Mutating a minibinder against a CDI immunity protein domain

The target is a CDI immunity protein domain-containing protein from Bacilli.

Target sequence: MNRKYELQERKEDIDHLMSIYFDFINGTYLEVALKCFAAREGYGQEIIFAFFHSDLDDFDSAHLPRPLDDKHVLIELGYPAVEIEQLAFLDFKTFYHYLEENVKKEVEINPEKTRLNDLLAEVKCSLYDRAF

Starting binder: SNNAEEVIEVYHEEDGVEKLAMEIEIEGENVVIEIYELTPTTAKLLLEILELAREFGDENIQYELDEEEGISTVTLIADPEAVVKLVEEVLNQ

A model of the two together, with the target as the first chain:
């Protein structure tokens, strides 16, 4: 049986997928998610999930259209409930920029949530090589 | 009729017994979705209603999980007529 996937590679499609991600991952859950990402651990809610390499075993990986390496994040919409899964493989820089934009929005609306900036800095350190 | 409260209950069948899987409450443009079980049908409804909210210009969709009850709630604004039509189309498939 062939699994059906739809890879999102265009910016507009990735933007749309990430907008869905942050529909579930906002407020208190944004803080939880940043803690996970600082540890290179995935996080998701309901129908949309972010995965790092360490989140997937060989069984999970066997059903992907391509393997998830340790330099990308997989965003998956539709597991477990849809016929055609929507997937995006994001490099860490691209993923971090989405996080940065959404933290900025949250802090501008709720200035008291300055802790999110500290967590975002931890994520940057985790995802980026400091030798830049 | 955008002043009338509408409540749409979506069920799933398990061993010949219908159980509530999702409840959609509509009051004007305010839509509240309670998720009891993610099935192929309720996951599709959730995704498509989120799309209607984005088309309507909602930039502040809210999600909350009641871990004690195991019930998730999504709160958004959308065109109420579009939501009802979408639900009818999905449930009639």
């Amino acid at each position: 049986m062939n699994r059906k996937y739809e890879l999102q590679e265009r910016k507009e499609d990735i933007d749309h997928l990430m907008s869905i991600y942050f529909d579930f991952i906002n407020g208190t859950y944004l803080e939880v998610a940043l803690k996970c990402f600082a540890a290179r651990e995935g996080y998701g809610q309901e129908i949309i999930f972010a995965f790092f390499h360490s989140d997937l075993d060989d069984f999970d990986s066997a059903h992907l259209p391509r393997p998830l390496d340790d330099k990308h994040v997989l965003i998956e919409l539709g597991y477990p409930a849809v016929e055609i899964e929507q997937l995006a493989f994001l490099d860490f820089k691209t993923f971090y920029h989405y996080l940065e934009e959404n933290v900025k929005k949250e802090v501008e609306i709720n200035p008291e949530k300055t802790r999110l900036n500290d967590l975002l800095a931890e994520v940057k350190c985790s995802l980026y090589d400091r030798a830049f | 009729s955008n002043n009338a409260e509408e409540v749409i209950e979506v069920y799933h069948e398990e061993d010949g017994v219908e159980k509530l899987a999702m409840e959609i409450e509509i009051e004007g443009e305010n839509v509240v979705i309670e998720i009891y079980e993610l099935t192929p049908t309720t996951a599709k409804l959730l995704l498509e209603i989120l799309e209607l909210a984005r088309e309507f210009g909602d930039e502040n969709i809210q999600y909350e999980l009641d871990e004690e009850e195991g019930i998730s709630t999504v709160t958004l604004i959308a065109d109420p007529e579009a939501v009802v039509k979408l639900v009818e189309e999905v449930l009639n498939q």

All structures and effects of mutations described here are computed predictions, not measurements.

1. The starting binder receives serine in place of Ala43, tryptophan in place of Arg54 and tyrosine in place of Val74. In helix 1, Ala43 rests on target Ala81 and Arg54 forms a salt bridge with target Asp23; Val74 has no lasting contact. The trio is predicted to diminish binding greatly, and the start remains the running best. No reliable complex emerges, possibly because tryptophan cannot replace the charge pair.

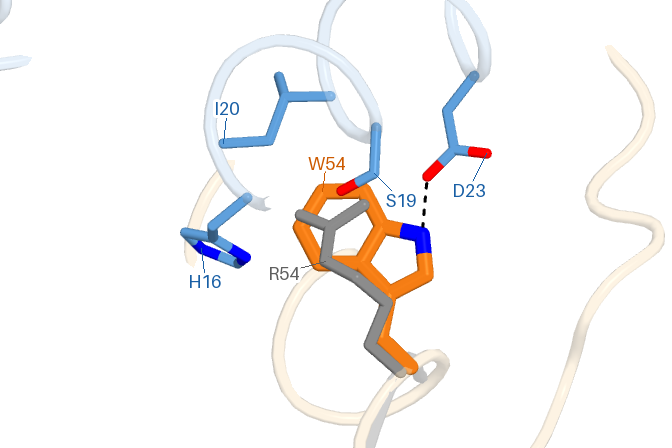
Tryptophan in place of Arg54 near target His16, Ser19, Ile20 and Asp23, with the old side chain gray, the new orange and the target's residues blue. Throughout, dashed lines are the polar contacts of just the one model drawn; some don't hold up in repeat predictions, and the text doesn't count them.

2. Proline goes in place of Ala4, a loop residue outside the interface, and lysine in place of Leu50, which lies against target Phe24 from helix 1. This is predicted to diminish binding sharply. The binder's placement becomes uncertain, perhaps because burying a charge beside the aromatic ring is costly.

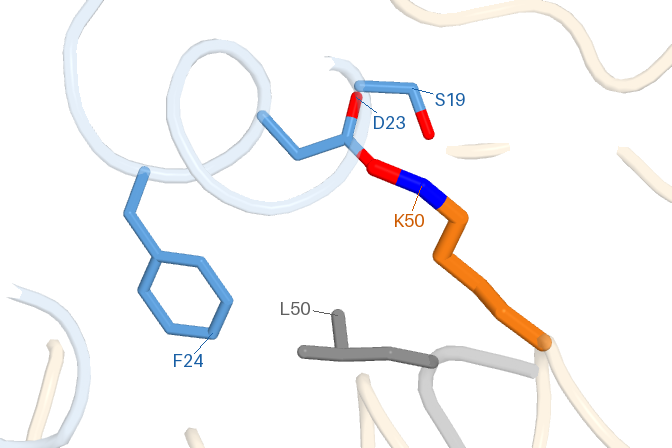
Lysine in place of Leu50, with target Ser19, Asp23 and Phe24.

3. This trial puts serine in place of Leu65 (strand 4) and glutamine in place of Ser72 (strand 5). Leu65 hydrogen-bonds through its backbone to target Tyr29, and Ser72 hydrogen-bonds to target Glu46. The pair is predicted to boost binding and gives the new running best. Ser65 keeps the backbone bond, while Gln72 lies against Glu46. Binder Asn60 gains target Ile109 and Leu50 moves from target Phe24 to Asp23, while Leu47 and Glu51 lose close packing with target Ile47 and His16, respectively. The benefit may come from this overall resettling.

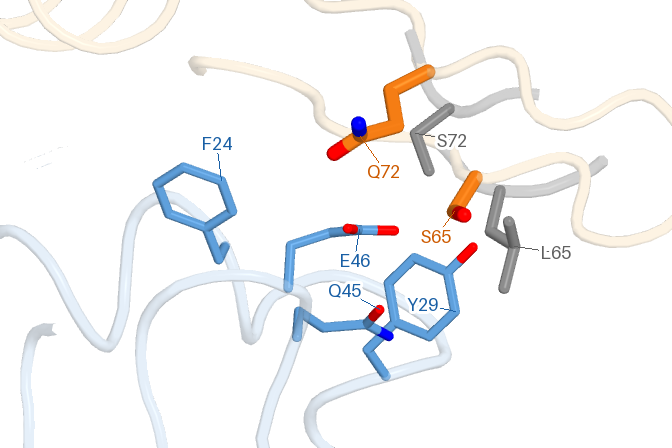
Serine in place of Leu65 and glutamine in place of Ser72, with target Tyr29, Gln45 and Glu46.

4. Tyrosine is tried in place of Glu51, asparagine in place of Arg54 and tyrosine in place of Ile61. Glu51 hydrogen-bonds to target His16, Arg54 meets target Ser19 and Asp23, and the Ile61 backbone bonds to target Asn26. Together they are predicted to diminish binding severely. No dependable bound arrangement remains, plausibly because helix 1 loses two polar anchors at once.

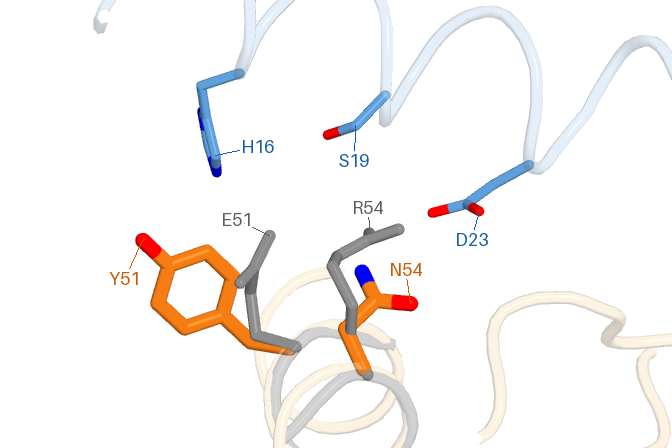
Tyrosine in place of Glu51 and asparagine in place of Arg54, overlaid on the earlier pose near target His16, Ser19 and Asp23.

5. The binder takes isoleucine in place of Pro40, which sits against target Tyr79 and Pro80, and leucine in place of both Arg54 and Ile61, the partners of target Asp23 and Asn26. The set is predicted to diminish binding greatly. The complex is unresolved, but loss of the salt bridge is again a suspect.

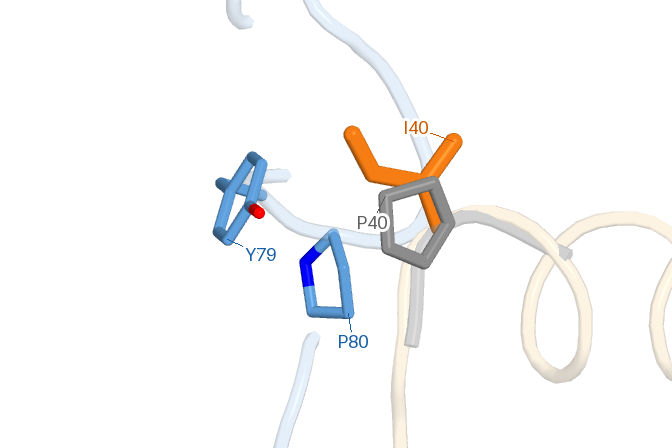
Isoleucine in place of Pro40, overlaid on the earlier pose beside target Tyr79 and Pro80.

6. Methionine in place of Leu47 accompanies glutamine in place of Glu64. Leu47 grazes a hydrophobic patch of target Ile20, Phe24, Ile47, Leu77 and Ala81, and Glu64 brushes target Tyr29. Though conservative, the mutations are predicted to diminish binding steeply, leaving no trustworthy placement. Such light contacts do not explain so large an effect.

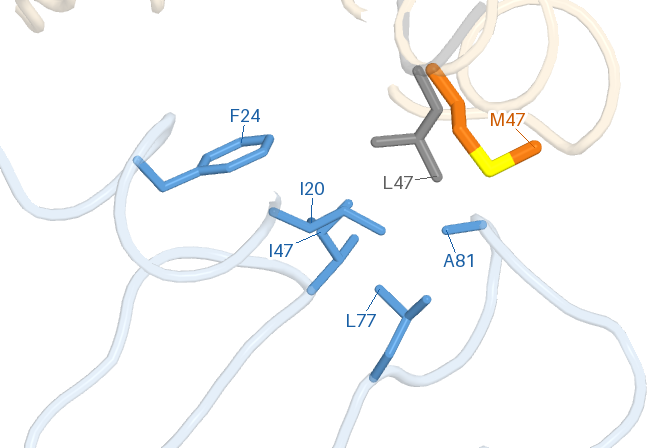
Methionine in place of Leu47, overlaid on the earlier pose among target Ile20, Phe24, Ile47, Leu77 and Ala81.

7. Strand 4 receives valine in place of Tyr63, which lies against target Phe24, Tyr29 and Gln45, and leucine in place of Ser65, whose backbone bonds to Tyr29. This is predicted to diminish binding. Val63 reaches only target Asp23 and Phe24, while Leu65 keeps the bond and picks up Tyr29 and Gln45. Two aliphatic side chains may cover this surface less well than one broad ring.

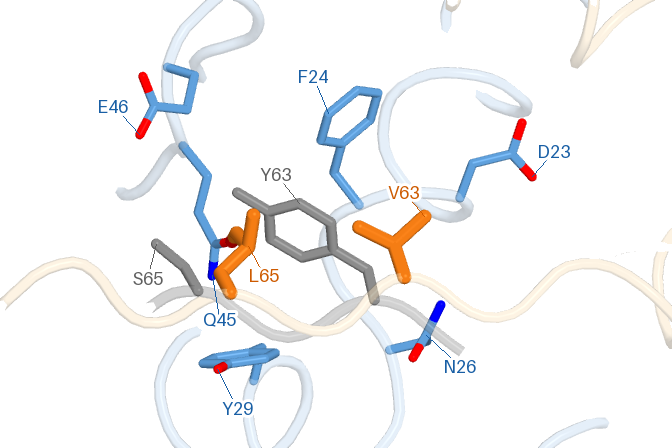
Valine in place of Tyr63 and leucine in place of Ser65, with target Asp23, Phe24, Tyr29 and Gln45.

8. Next come lysine in place of Pro40, glutamine in place of Glu51 and aspartate in place of Glu59. Pro40 contacts target Tyr79 and Pro80, Glu51 bonds to target His16, and Glu59 skims target Ile109. The combination is predicted to diminish binding greatly. Lys40 merely grazes Pro80, Gln51 scarcely reaches His16, and Asp59 has no lasting partner. Loss of both the ring packing and the hydrogen bond probably contributes.

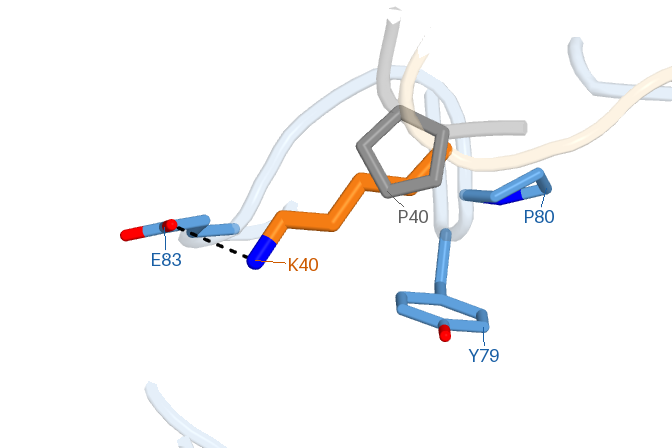
Lysine in place of Pro40, with target Tyr79, Pro80 and Glu83.

9. The mutations are serine in place of Glu51, valine in place of Asn60 and tyrosine in place of Gln72, whose respective target partners are His16, Ile109 and Glu46. They are predicted to diminish binding sharply. Tyr72 keeps Glu46 and adds a hydrogen bond to target Gln45, but Ser51 and Val60 disengage. Serine is probably too short to reach His16.

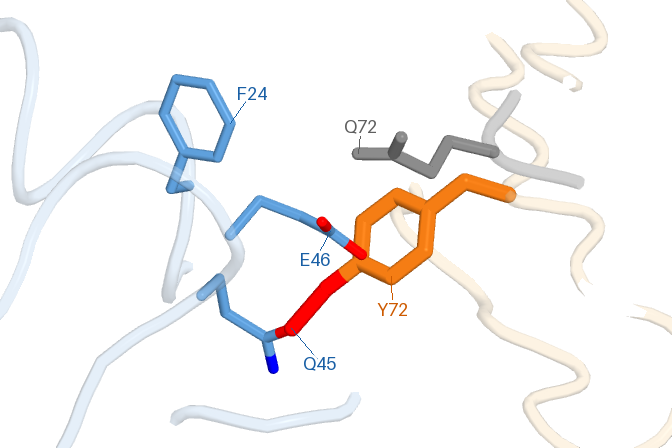
Tyrosine in place of Gln72, with target Phe24, Gln45 and Glu46.

10. Helix 1 takes phenylalanine in place of Leu46, which touches target Phe24, and glutamate in place of Leu50, which touches target Asp23. The pair is predicted to diminish binding severely. The binder docks differently, with Phe46 on target Lys124, Ala131 and Phe132, and Glu50 near the like charge of target Glu100. Repulsion between Glu50 and Asp23 may disfavor the original site.

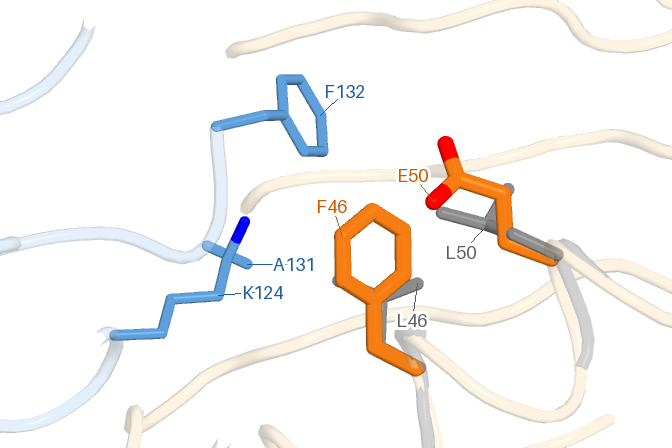
Phenylalanine in place of Leu46 and glutamate in place of Leu50, with the old binder overlaid on the new pose near target Lys124, Ala131 and Phe132.

11. Phenylalanine in place of Tyr63 is paired with glutamine in place of Glu64. Tyr63 covers target Phe24, Tyr29 and Gln45, and Glu64 just reaches Tyr29. This trial is predicted to diminish binding greatly. The binder shifts: Phe63 meets target Asp23 and Asn26, Gln64 is unengaged, and Leu47 gains target Phe24 and Ile47. The cost probably lies in lost contacts with target Tyr79 and Ile109 and the broken backbone bond from Ser65 to Tyr29.

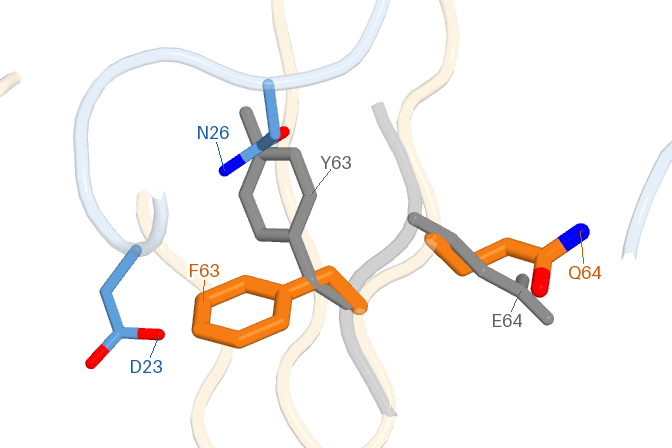
Phenylalanine in place of Tyr63 and glutamine in place of Glu64, with the old binder overlaid on the new pose near target Asp23 and Asn26.

12. Phenylalanine in place of Tyr63 returns, with glutamate in place of Ala4 and glycine in place of Leu76; only Tyr63 has steady target contacts. The three are predicted to diminish binding steeply. Phe63 keeps target Phe24 and Tyr29, loses Gln45 and has a backbone bond to Asn26, while Leu47 gains target Ile47. These contacts explain little, though glycine may destabilize strand 5.

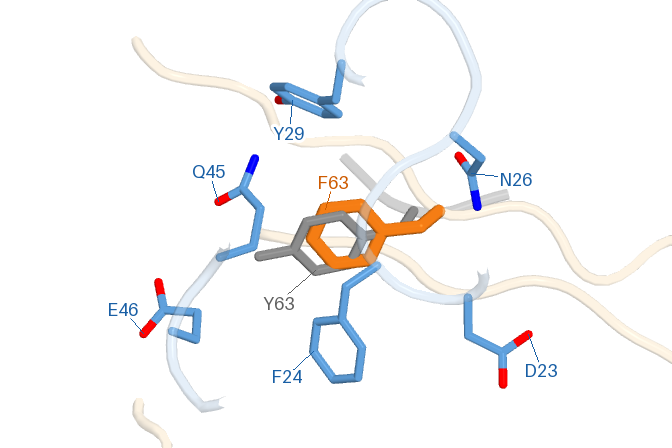
Phenylalanine in place of Tyr63, with target Phe24, Asn26, Tyr29 and Gln45.

13. The binder receives aspartate in place of Glu37, phenylalanine in place of Thr39 and phenylalanine in place of Leu50. Of the two loop residues, Glu37 has no lasting contact and Thr39 brushes target Pro80; Leu50 rests on target Asp23. The mutations are predicted to boost binding, and all three enter the running best. The loop contacts are unchanged, but Phe50 spans target Asp23 and Phe24, and Leu47 also closes on Phe24. Fuller packing around that ring is the likeliest reason, although Phe50 is not tested alone.

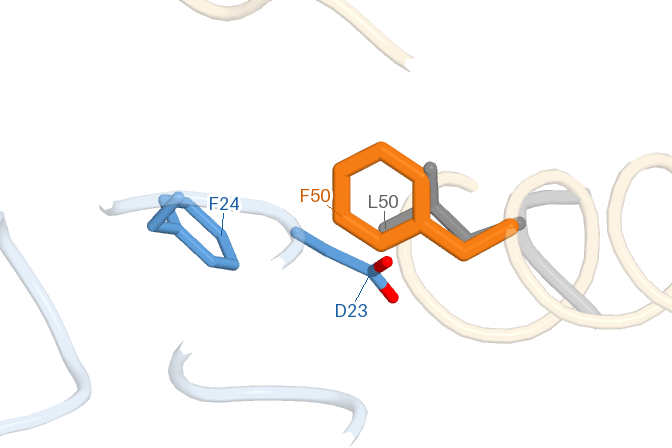
Phenylalanine in place of Leu50, with target Asp23 and Phe24.

14. Alanine goes in place of Leu38, tryptophan in place of Leu47 and glutamine in place of Glu51. Leu38 leans on target Glu46 from a loop, Leu47 sits among target Phe24, Ile47 and Ala81, and Glu51 bonds to target His16. This is predicted to diminish binding greatly, and the binder cannot be placed reliably. Tryptophan may crowd the patch while the other mutations weaken its flanks.

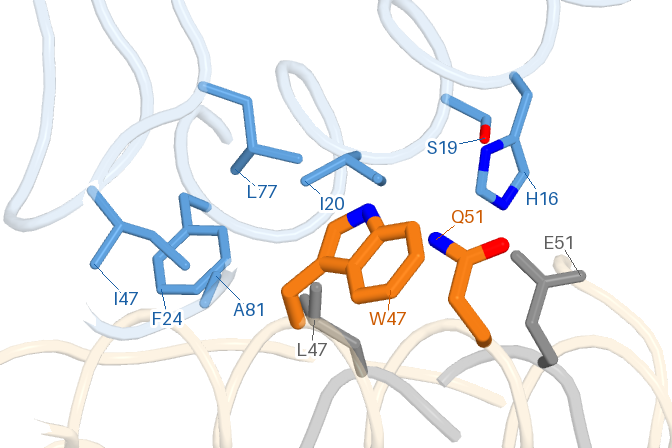
Tryptophan in place of Leu47 and glutamine in place of Glu51, overlaid on the earlier pose near target His16, Phe24, Ile47 and Ala81.

15. This trial combines tyrosine in place of Pro40, valine in place of Leu47 and histidine in place of Asn60. On the target, the old residues touch Tyr79 and Pro80, the hydrophobic patch, and Ile109, respectively. The set is predicted to diminish binding. Tyr40 meets target Tyr79 and Val82, Val47 meets target Ile20 and Tyr79, and His60 keeps Ile109; binder Ala43 trades target Ala81 for Tyr79. Valine may be too short to fill the space by target Phe24.

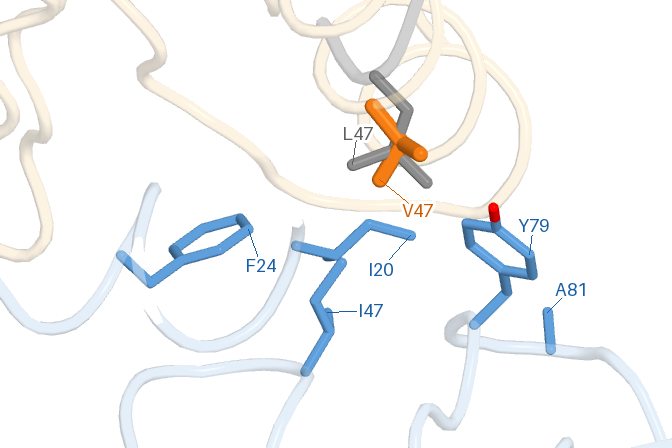
Valine in place of Leu47, with target Ile20, Phe24, Ile47, Tyr79 and Ala81.

16. Valine is tried in place of Leu38, serine in place of Arg54 and arginine in place of Glu59. Leu38 contacts target Glu46, Arg54 pairs with target Asp23, and Glu59 grazes target Ile109. Together they are predicted to diminish binding severely. As with every replacement of Arg54, no credible complex results, suggesting that the salt bridge matters and that an arginine at 59 cannot stand in.

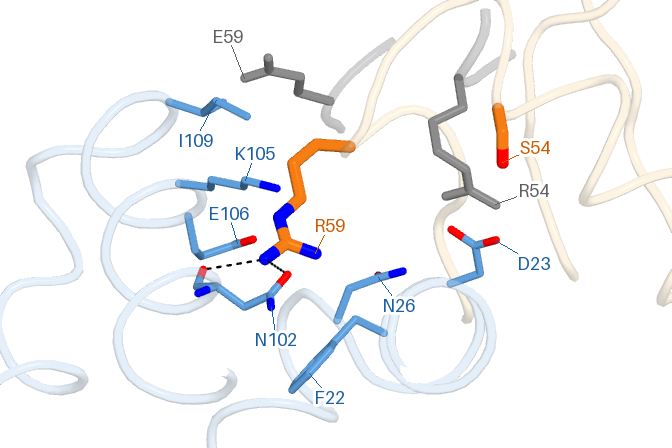
Arginine in place of Glu59 and serine in place of Arg54, with target Asp23, Lys105, Glu106 and Ile109.

17. The mutations are lysine in place of Glu51, and phenylalanine in place of both Tyr63 and Gln72. Glu51 bonds to target His16, Tyr63 engages target Phe24, Asn26, Tyr29 and Gln45, and Gln72 touches target Glu46. They are predicted to diminish binding sharply. Both phenylalanines retain the old contacts, whereas Lys51 loses His16. That points to the charge reversal, without clearing the other two.

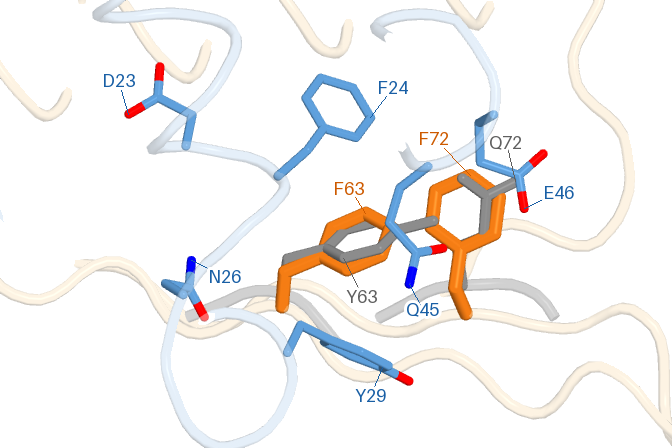
Phenylalanine in place of Tyr63 and Gln72, with target Phe24, Asn26, Tyr29, Gln45 and Glu46.

18. The binder takes glutamate in place of Leu46, glycine in place of Asn60 and asparagine in place of Gln62. Leu46 rests on target Phe24, Asn60 on target Ile109, and Gln62 skims target Asn26 and Gly27. The trio is predicted to diminish binding greatly. The new glutamate still touches Phe24 but lies near the target's own Glu46, which gains a hydrogen bond from binder Tyr63 and loses Gln72. Gly60 disengages, and Asn62 only brushes Asn26. Charge repulsion probably contributes.

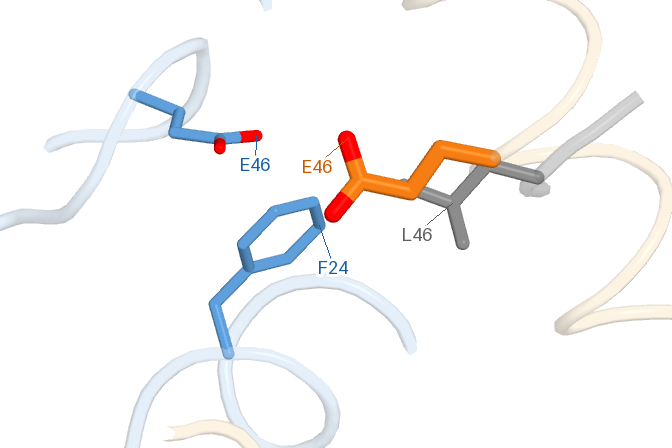
Glutamate in place of Leu46, with target Phe24 and Glu46.

19. Helix 1 receives serine in place of Ala43, tyrosine in place of Leu46 and phenylalanine in place of Leu47. Ala43 touches target Pro80 and Ala81, both leucines touch target Phe24, and Leu47 also meets target Ile47 and Ala81. This is predicted to diminish binding steeply. The complex is left uncertain, perhaps because three larger side chains overfill a snug surface.

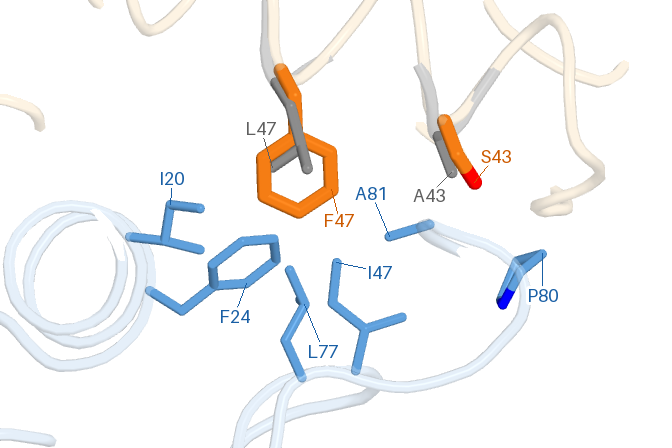
Phenylalanine in place of Leu47 and serine in place of Ala43, overlaid on the earlier pose near target Phe24, Ile47, Pro80 and Ala81.

The best design overall comes from trial 13 and carries Asp37, Phe39, Phe50, Ser65 and Gln72. Together these are predicted to boost binding greatly over the start, with a confidently modelled interface.

Final binder: SNNAEEVIEVYHEEDGVEKLAMEIEIEGENVVIEIYDLFPTTAKLLLEIFELAREFGDENIQYESDEEEGIQTVTLIADPEAVVKLVEEVLNQ

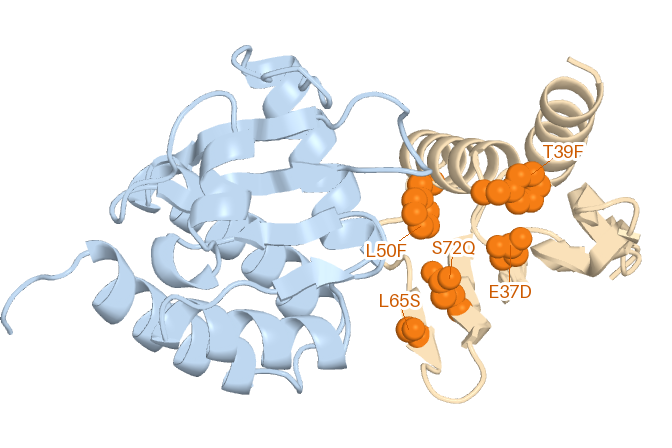
The final complex, with the target pale blue, the binder pale orange and side chains that differ from the start as orange spheres.

The predictions favor a binder that surrounds target Phe24 with nonpolar surface, though every trial mixes mutations and each residue's role is an inference. Helix 1 supplies leucines at 46 and 47 and phenylalanine at 50, with compact Pro40 and Ala43 against the target loop from Tyr79 to Ala81. Strand 4 adds Tyr63 across target Phe24, Tyr29 and Gln45.

Around this core, the predictions favor Arg54 paired with target Asp23, Glu51 bonded to target His16, and backbone bonds from binder positions 61 and 63 to target Asn26 and from 65, where serine suffices, to target Tyr29. Leu38 and Gln72 flank target Glu46, and Asn60 meets target Ile109. They disfavor charges at binder positions 46 and 50, larger or smaller side chains at 47, and replacement of Pro40, Glu51, Arg54 or Tyr63.